The starting design is a nanobody modelled against a 2Fe-2S iron-sulfur cluster binding domain-containing protein from Gammaproteobacteria. Structures and outcomes here are computed rather than measured, so any effect on binding is a prediction that may be mistaken.

Target sequence: MPEGASARFIGKGTTVNEEFVVRLARSGTAVTVPAGGSILYSLLTAGIEVPYACGVGICGACEQSVLSGTPEHRDFVLSEEEQAAGRVLICCAGSRTPELELDL

Starting nanobody: QVQLVESGGGLVQAGGSLRLSCAASGLTFIIDIMGWFRQAPGKEREFVAAIFRGGTIYYADSVKGRFTISRDNSKNTQYLQMNSLKPEDTAVYYCAAIRVLDPYYFDLIVYWGQGTQVTVSS

Predicted starting complex, target first:
Amino acid sequence: MPEGASARFIGKGTTVNEEFVVRLARSGTAVTVPAGGSILYSLLTAGIEVPYACGVGICGACEQSVLSGTPEHRDFVLSEEEQAAGRVLICCAGSRTPELELDL
Amino acid sequence: QVQLVESGGGLVQAGGSLRLSCAASGLTFIIDIMGWFRQAPGKEREFVAAIFRGGTIYYADSVKGRFTISRDNSKNTQYLQMNSLKPEDTAVYYCAAIRVLDPYYFDLIVYWGQGTQVTVSS
């Protein structure tokens, strides 16, 4: 850990994601999330409306369902059981796979 | 050097109250988010409450209506009033201060306190 109280912190994880693709199952659209990028803001920048509030993984307003792929969870809201059930907070989550498919 | 100093923890009977405070020193700016997280033995650290510089407040569902967070921006100090305490509130409470560098990249700096024990007896 860095000495002192300061560190860059991405939710619970310390890993900066490489670039990945988010596929939206209902619309058929795909959006590229740049390396270190936010799923939430990548969707918003692409003109896709999604709910959000805090933006830092503490309120749960940005929750979505994952249909395929493995997210990298960085929130403080979802339990391991909820994560295994396919729930994700898109404001802070990354991806362990090159693609994630969301139920959007 | 940024340091977070918590105070106000202790032992209290169920139904009682405690007031936690946390001062962040070593900052030359008003921190974006101040908040509290807690960790009970054998559990993951969980969110309790946060207050943004602009006054927006978030609470975990389990504490809504019982806990109140506030901050003094001029001192980078936050307070957590905990009322109607329950045994399930027993945990180490950690102060956090969060600087948002770039929300488009989820780029944050989080400063953590050392924690203060809160024990609620039945």

Numbering runs sequentially along each chain, not by an antibody scheme. The binder's CDR3 lies along the target's N-terminal stretch, Ser6 to Ile10, and reaches helix residue Tyr41. CDR1 and CDR2 cover the target loop from Ala53 to Cys59, while the framework meets target Phe76 and Lys12. Each candidate is compared with its parent, the best design so far.

## Candidate 1

What does Y58M + Y105T + D107E do? It ranks far lower than the starting design. In the parent, binder Tyr58 lies against the target's Cys54 loop, Tyr105 covers target Gly36 and Gly37, and Asp107 forms a salt bridge with target Arg8. The candidate cannot be placed reliably, so its contacts offer no explanation.

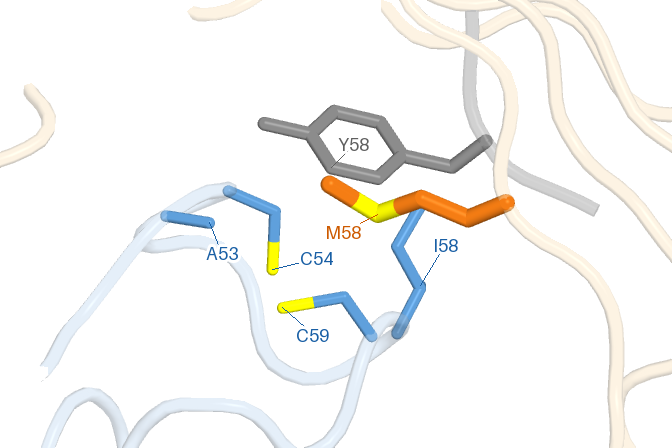
Y58M beside target Ala53, Cys54, Ile58 and Cys59, with the old side chain gray, the new one orange and target residues blue. In every panel, a dashed line is a polar contact in that particular model; some don't hold up in repeat predictions, and the text doesn't count them.

## Candidate 2

How does F106N + I109S fare in CDR3? It ranks higher and becomes the parent. Phe106 lay against target Ile10, Val56, Arg74 and Cys92, whereas the smaller Asn106 rests on target Ser38. Ser109 hydrogen-bonds to target Ser6, where isoleucine only packed, and binder Tyr105 gains a backbone hydrogen bond to target Arg8. Small polar side chains may let the loop settle better, though neither change is tested alone.

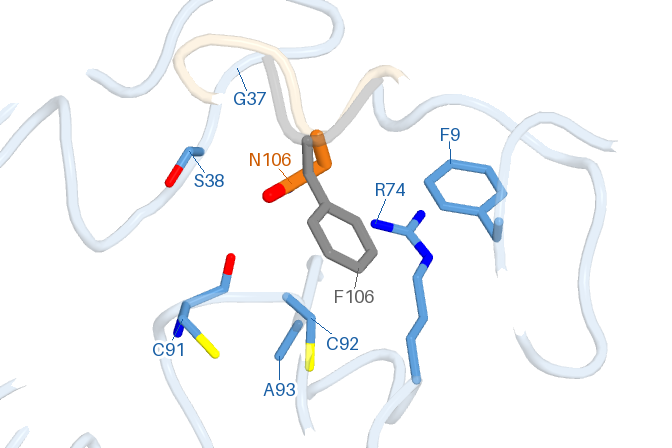
F106N with target Phe9, Ser38, Arg74, Cys91 and Cys92.

## Candidate 3

What comes of F52M + D107R + Y111L? This candidate ranks higher, and all three changes carry forward. In CDR2, Met52 keeps phenylalanine's contact with target Cys54. Arg107 gives up the salt bridge and only grazes target Arg8, while Leu111 rests on target Glu3, where tyrosine brushed the neighboring strand. Binder Ser109 and Val110 gain hydrogen bonds to the backbone of target Gly4 and Ala5. Better pairing along that strand may outweigh the lost charge pair.

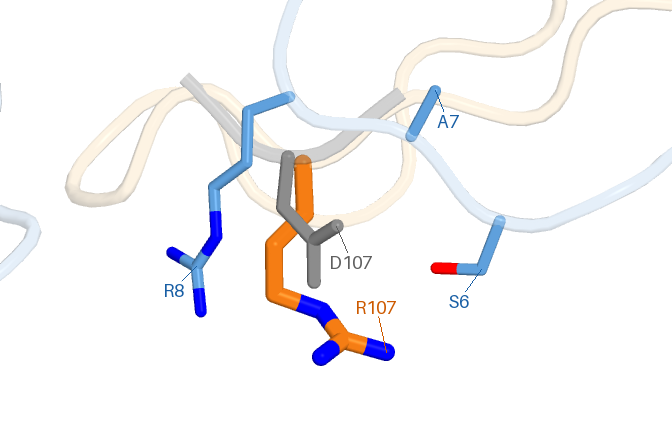
D107R beside target Ser6, Ala7 and Arg8.

## Candidate 4

Where does L101V + L108E land? It ranks far lower. Leu108 bonded backbone to backbone with target Ala7 and packed against Arg8, Phe9 and Val56. Glu108 keeps only Phe9, and a charge probably suits this largely nonpolar spot poorly. Val101 loses leucine's faint touch on target Ser6, and the hydrogen bonds from binder Tyr105 and Asn106 disappear.

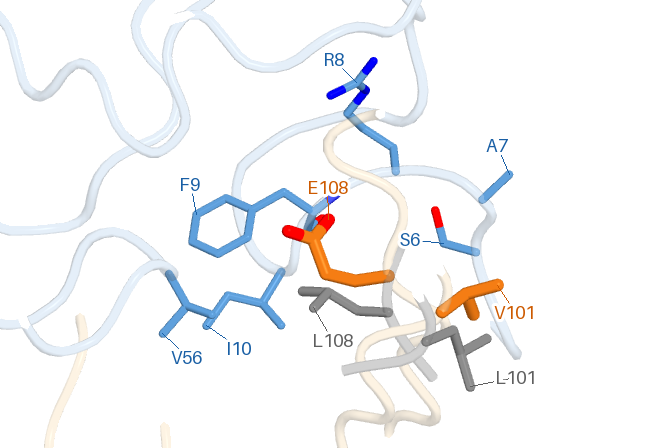
L108E + L101V with target Ser6 to Ile10 and Val56.

## Candidate 5

What happens with N106Y + R107E + S109I? The result ranks far below the parent. Asn106 touched target Phe9 and Ser38 and hydrogen-bonded to the Cys91 backbone. The bulkier Tyr106 keeps Phe9, reaches Cys92 and bonds to the Val56 backbone instead. Neither Glu107 nor Ile109 holds a steady contact, and the bonds to target Gly4 and Ala5 vanish, suggesting that the strand pairing loosens.

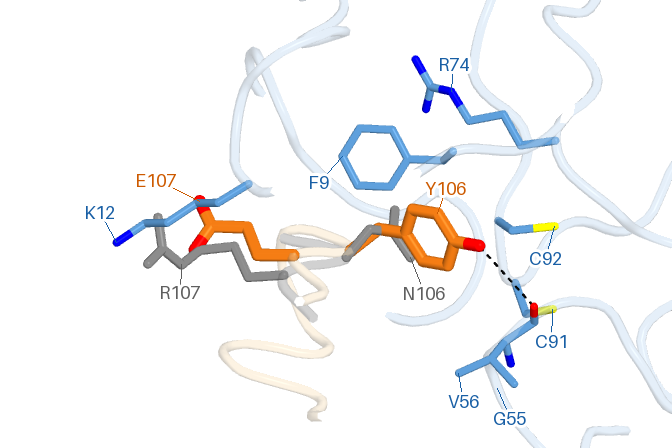
N106Y + R107E with target Phe9, Val56, Cys91 and Cys92.

## Candidate 6

How do the two glutamines of Y58Q + S109Q compare? They rank lower. Tyr58 in CDR2 spanned target Cys54, Ile58 and Cys59, but Gln58 reaches only Cys59, plausibly because it lacks the ring's broad face. Gln109 skims the target strand without serine's bond to Gly4.

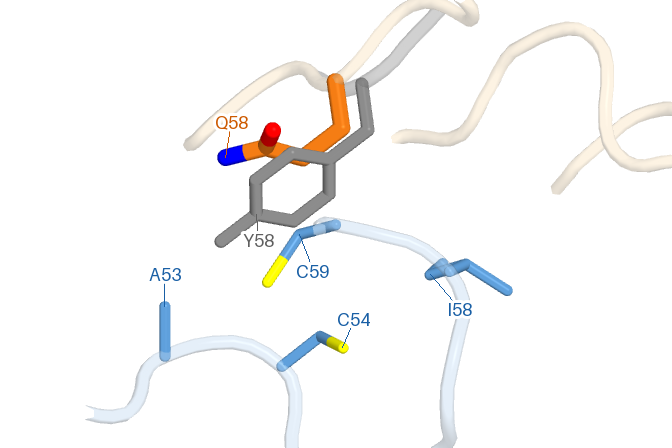
Y58Q beside target Ala53, Cys54, Ile58 and Cys59.

## Candidate 7

What about N106Y + S109I, with Arg107 left in place? This also ranks far lower, so the earlier drop did not require R107E. Tyr106 trades target Phe9, Ser38 and Cys91 for Val56, Arg74 and Cys92, while Ile109 cannot make serine's side-chain hydrogen bond. The binder shifts, and its framework residues Phe37 and Phe47 leave target Ile10 and Phe76, respectively.

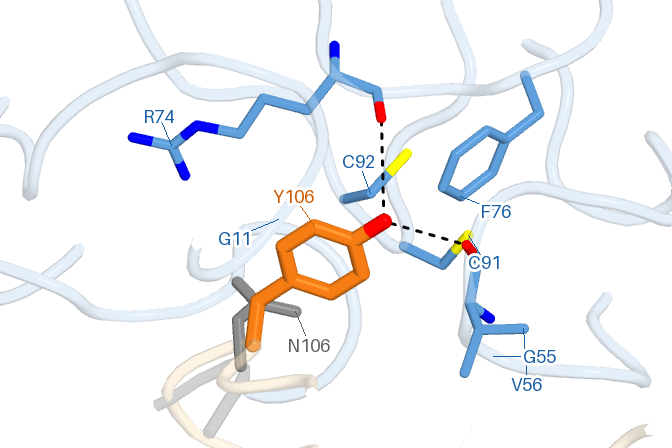
N106Y with target Val56, Arg74, Cys91 and Cys92.

## Candidate 8

How does L101T + P103M turn out? It falls far lower in the ranking. Met103 lies against target Tyr41 as proline did, and Thr101 loses only a glancing contact with target Ser6. The contacts do not explain the drop, though either original residue might help shape CDR3.

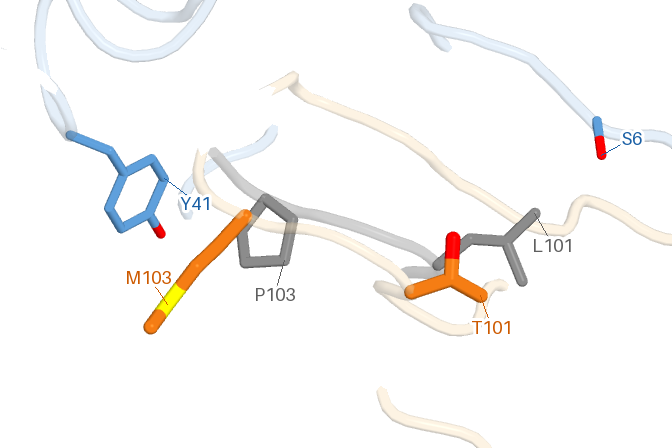
P103M + L101T with target Ser6 and Tyr41.

## Candidate 9

What follows from L101I + L111P? The pair ranks far lower. Ile101 makes no lasting contact, and Pro111 leaves target Glu3 to brush Ser6. The binder moves, gaining target Thr45 and Gly55 but pulling its Asn106 off target Phe9 and Ser38. Proline restricts the backbone and may disturb the neighboring strand pairing.

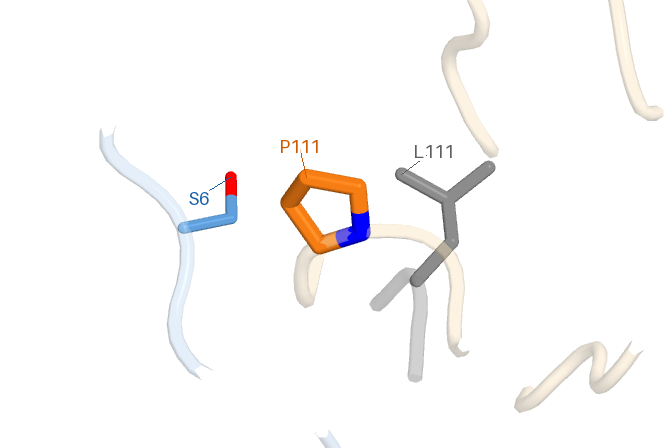
L111P near target Ser6, with the old binder laid onto the new pose.

## Candidate 10

Where does Y105S + L108I + S109D rank? It comes out far lower. Ser105 scarcely reaches the target's Pro34, Gly36 and Gly37 patch, which tyrosine covered. Ile108 keeps target Val56 and meets Phe76 but loses the Ala7 bond, and Asp109 moves from target Gly4 to Phe9. The binder's position shifts, perhaps because several anchors go at once.

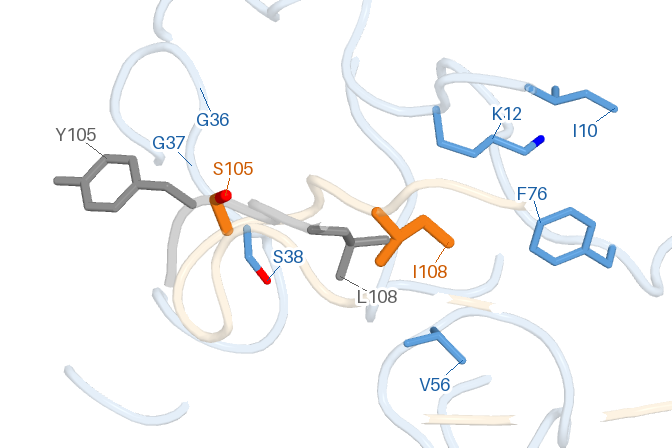
L108I + Y105S with target Gly36, Gly37, Ser38, Val56 and Phe76.

## Candidate 11

What is the effect of I33L + N106Y + V110Q? The candidate ranks far lower. In CDR1, Leu33 only grazes target Val56, where isoleucine packed. Tyr106 again gives up target Ser38 and the Cys91 bond, and Gln110 exchanges the backbone bond with target Ala5 for contact with Ile10. Binder Tyr105 also leaves its glycine patch, so the loss may be spread across the loop.

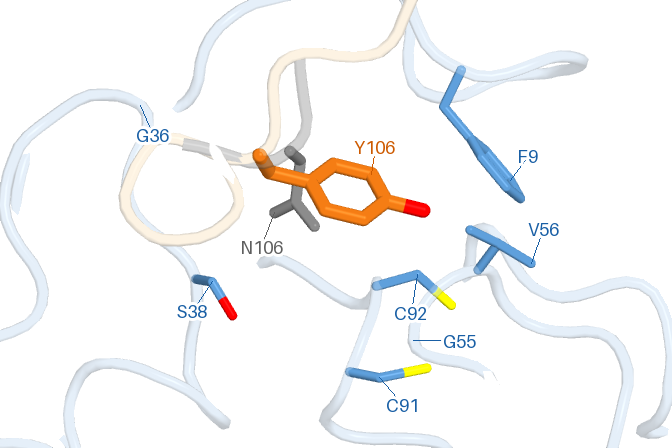
N106Y with target Phe9, Ser38, Val56, Cys91 and Cys92.

## Candidate 12

How does Y104F + S109I measure up? It ranks lower. Phe104 preserves tyrosine's packing on target Tyr41 and its backbone bond to Ser38. Ile109 loses the bond to target Gly4, and binder Val110 loses its bond to Ala5. That points toward position 109 as the cost, without isolating it.

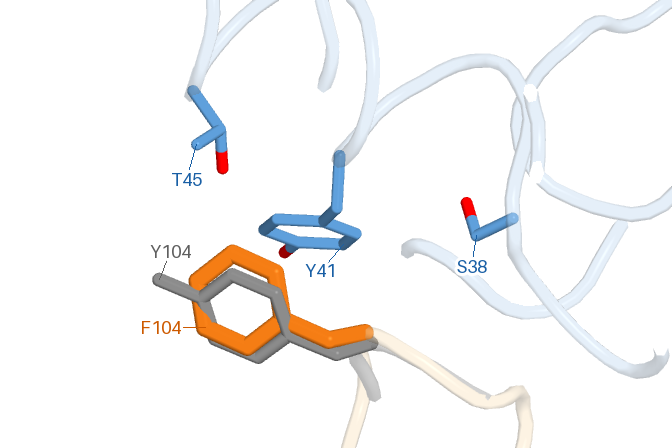
Y104F beside target Ser38, Tyr41 and Thr45.

## Candidate 13

What does Y58W + L101Q bring? It ranks far below the parent. The larger Trp58 keeps tyrosine's contacts and adds target Ala53, but binder Met52 comes off target Cys54, possibly through crowding. Gln101, like leucine, hardly meets the target, yet binder Ser109 loses its bond to target Gly4.

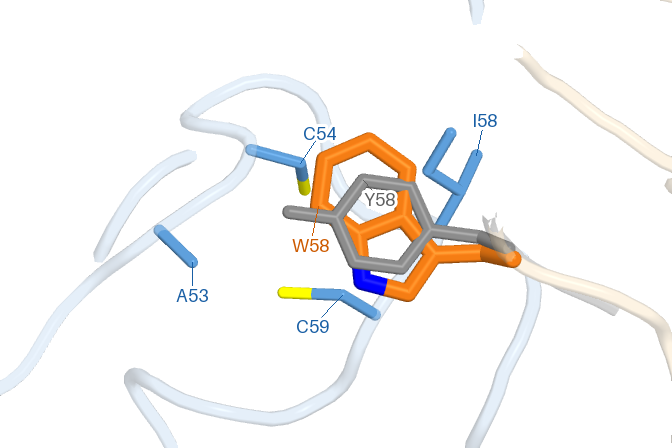
Y58W beside target Ala53, Cys54, Ile58 and Cys59.

## Candidate 14

How does L101K + N106Q + R107I do? Its rank is far lower. Lys101 finds no stable partner, and Gln106, one methylene longer than asparagine, leaves target Phe9, Ser38 and Cys91 for Tyr41. Ile107 packs against target Arg8, Phe9 and Val56, which binder Leu108 meets in the parent. The pose moves and binder residues 104 and 105 lose their backbone bonds, suggesting that CDR3 has slipped.

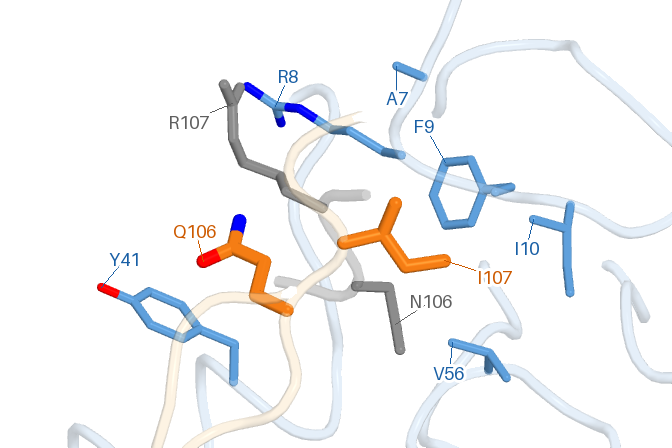
N106Q + R107I with target Arg8, Phe9, Tyr41 and Val56, the old binder laid onto the new pose.

## Candidate 15

What results from L108G + S109N? The pair ranks far lower. Gly108 has no side chain to replace leucine's packing on target Arg8, Phe9 and Val56, and the Ala7 bond goes too. Asn109 is polar but misses serine's bond to target Gly4. Farther away, binder Phe37 leaves target Ile10 for Ile58, so the disturbance seems to reach the framework.

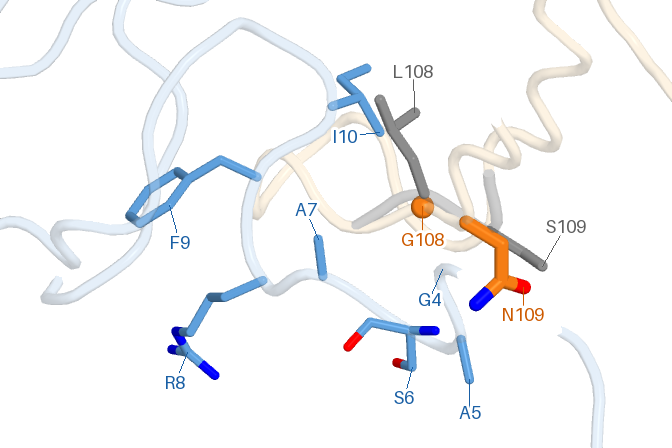
L108G + S109N along target Gly4 to Ile10.

## Candidate 16

Where does Y104H + L111N stand? It ranks higher, and both changes are kept. His104 retains tyrosine's packing on target Tyr41 and its backbone bond to Ser38. Asn111 only brushes target Glu3 and Gly4, where leucine packed on Glu3. Polar residues may suit these spots, but the contacts do not account for the gain.

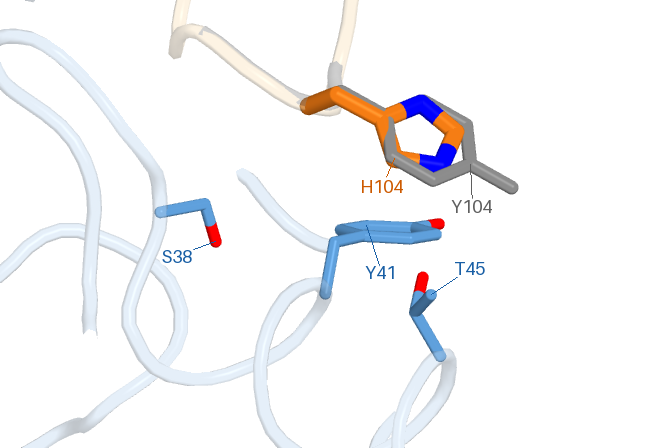
Y104H beside target Ser38, Tyr41 and Thr45.

## What this target wants

Candidate 16 is the best design overall. It carries F52M + Y104H + F106N + D107R + I109S + Y111N, ranks far higher than the start and has a confidently predicted interface.

Final nanobody: QVQLVESGGGLVQAGGSLRLSCAASGLTFIIDIMGWFRQAPGKEREFVAAIMRGGTIYYADSVKGRFTISRDNSKNTQYLQMNSLKPEDTAVYYCAAIRVLDPHYNRLSVNWGQGTQVTVSS

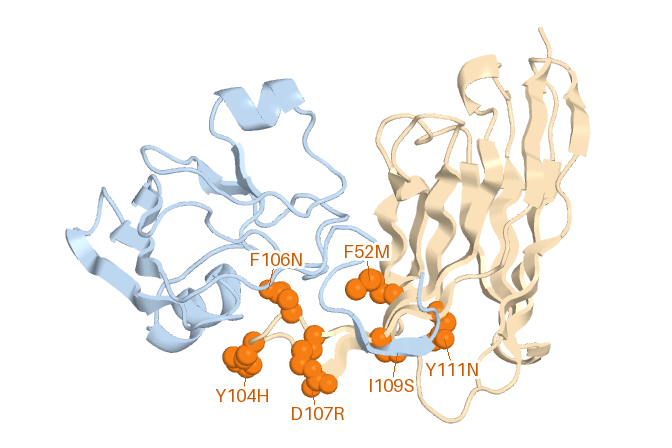
The final complex, with the target pale blue, the binder pale orange and side chains that differ from the start as orange spheres.

The predictions favor a CDR3 that combines backbone hydrogen bonds with well-sized side chains. Binder position 104 suits a ring against target Tyr41, Tyr105 covers the target's glycine patch, and the compact, polar Asn106 reaches target Ser38 and Cys91. Leu108 supplies nonpolar packing on target Phe9 and Val56. Serine is favored at 109, although its bond to target Gly4 is not among the final contacts. The salt bridge from position 107 appears dispensable.

Outside CDR3, the favored design keeps nonpolar or aromatic residues at 33, 52 and 58 against the target's Cys54 loop. Framework Phe37, Phe47 and Trp112 cover target Ile10, Ile58 and Phe76 between them, and Glu44 pairs with target Lys12.

The predictions disfavor tyrosine or glutamine at 106, larger residues at 109, proline at 111, and replacing Tyr58, Tyr105 or Leu108. Every candidate that replaces Leu101 also ranks far lower, despite its slight contact with the target. All of these changes come in combinations, so the preference at any single position remains an inference.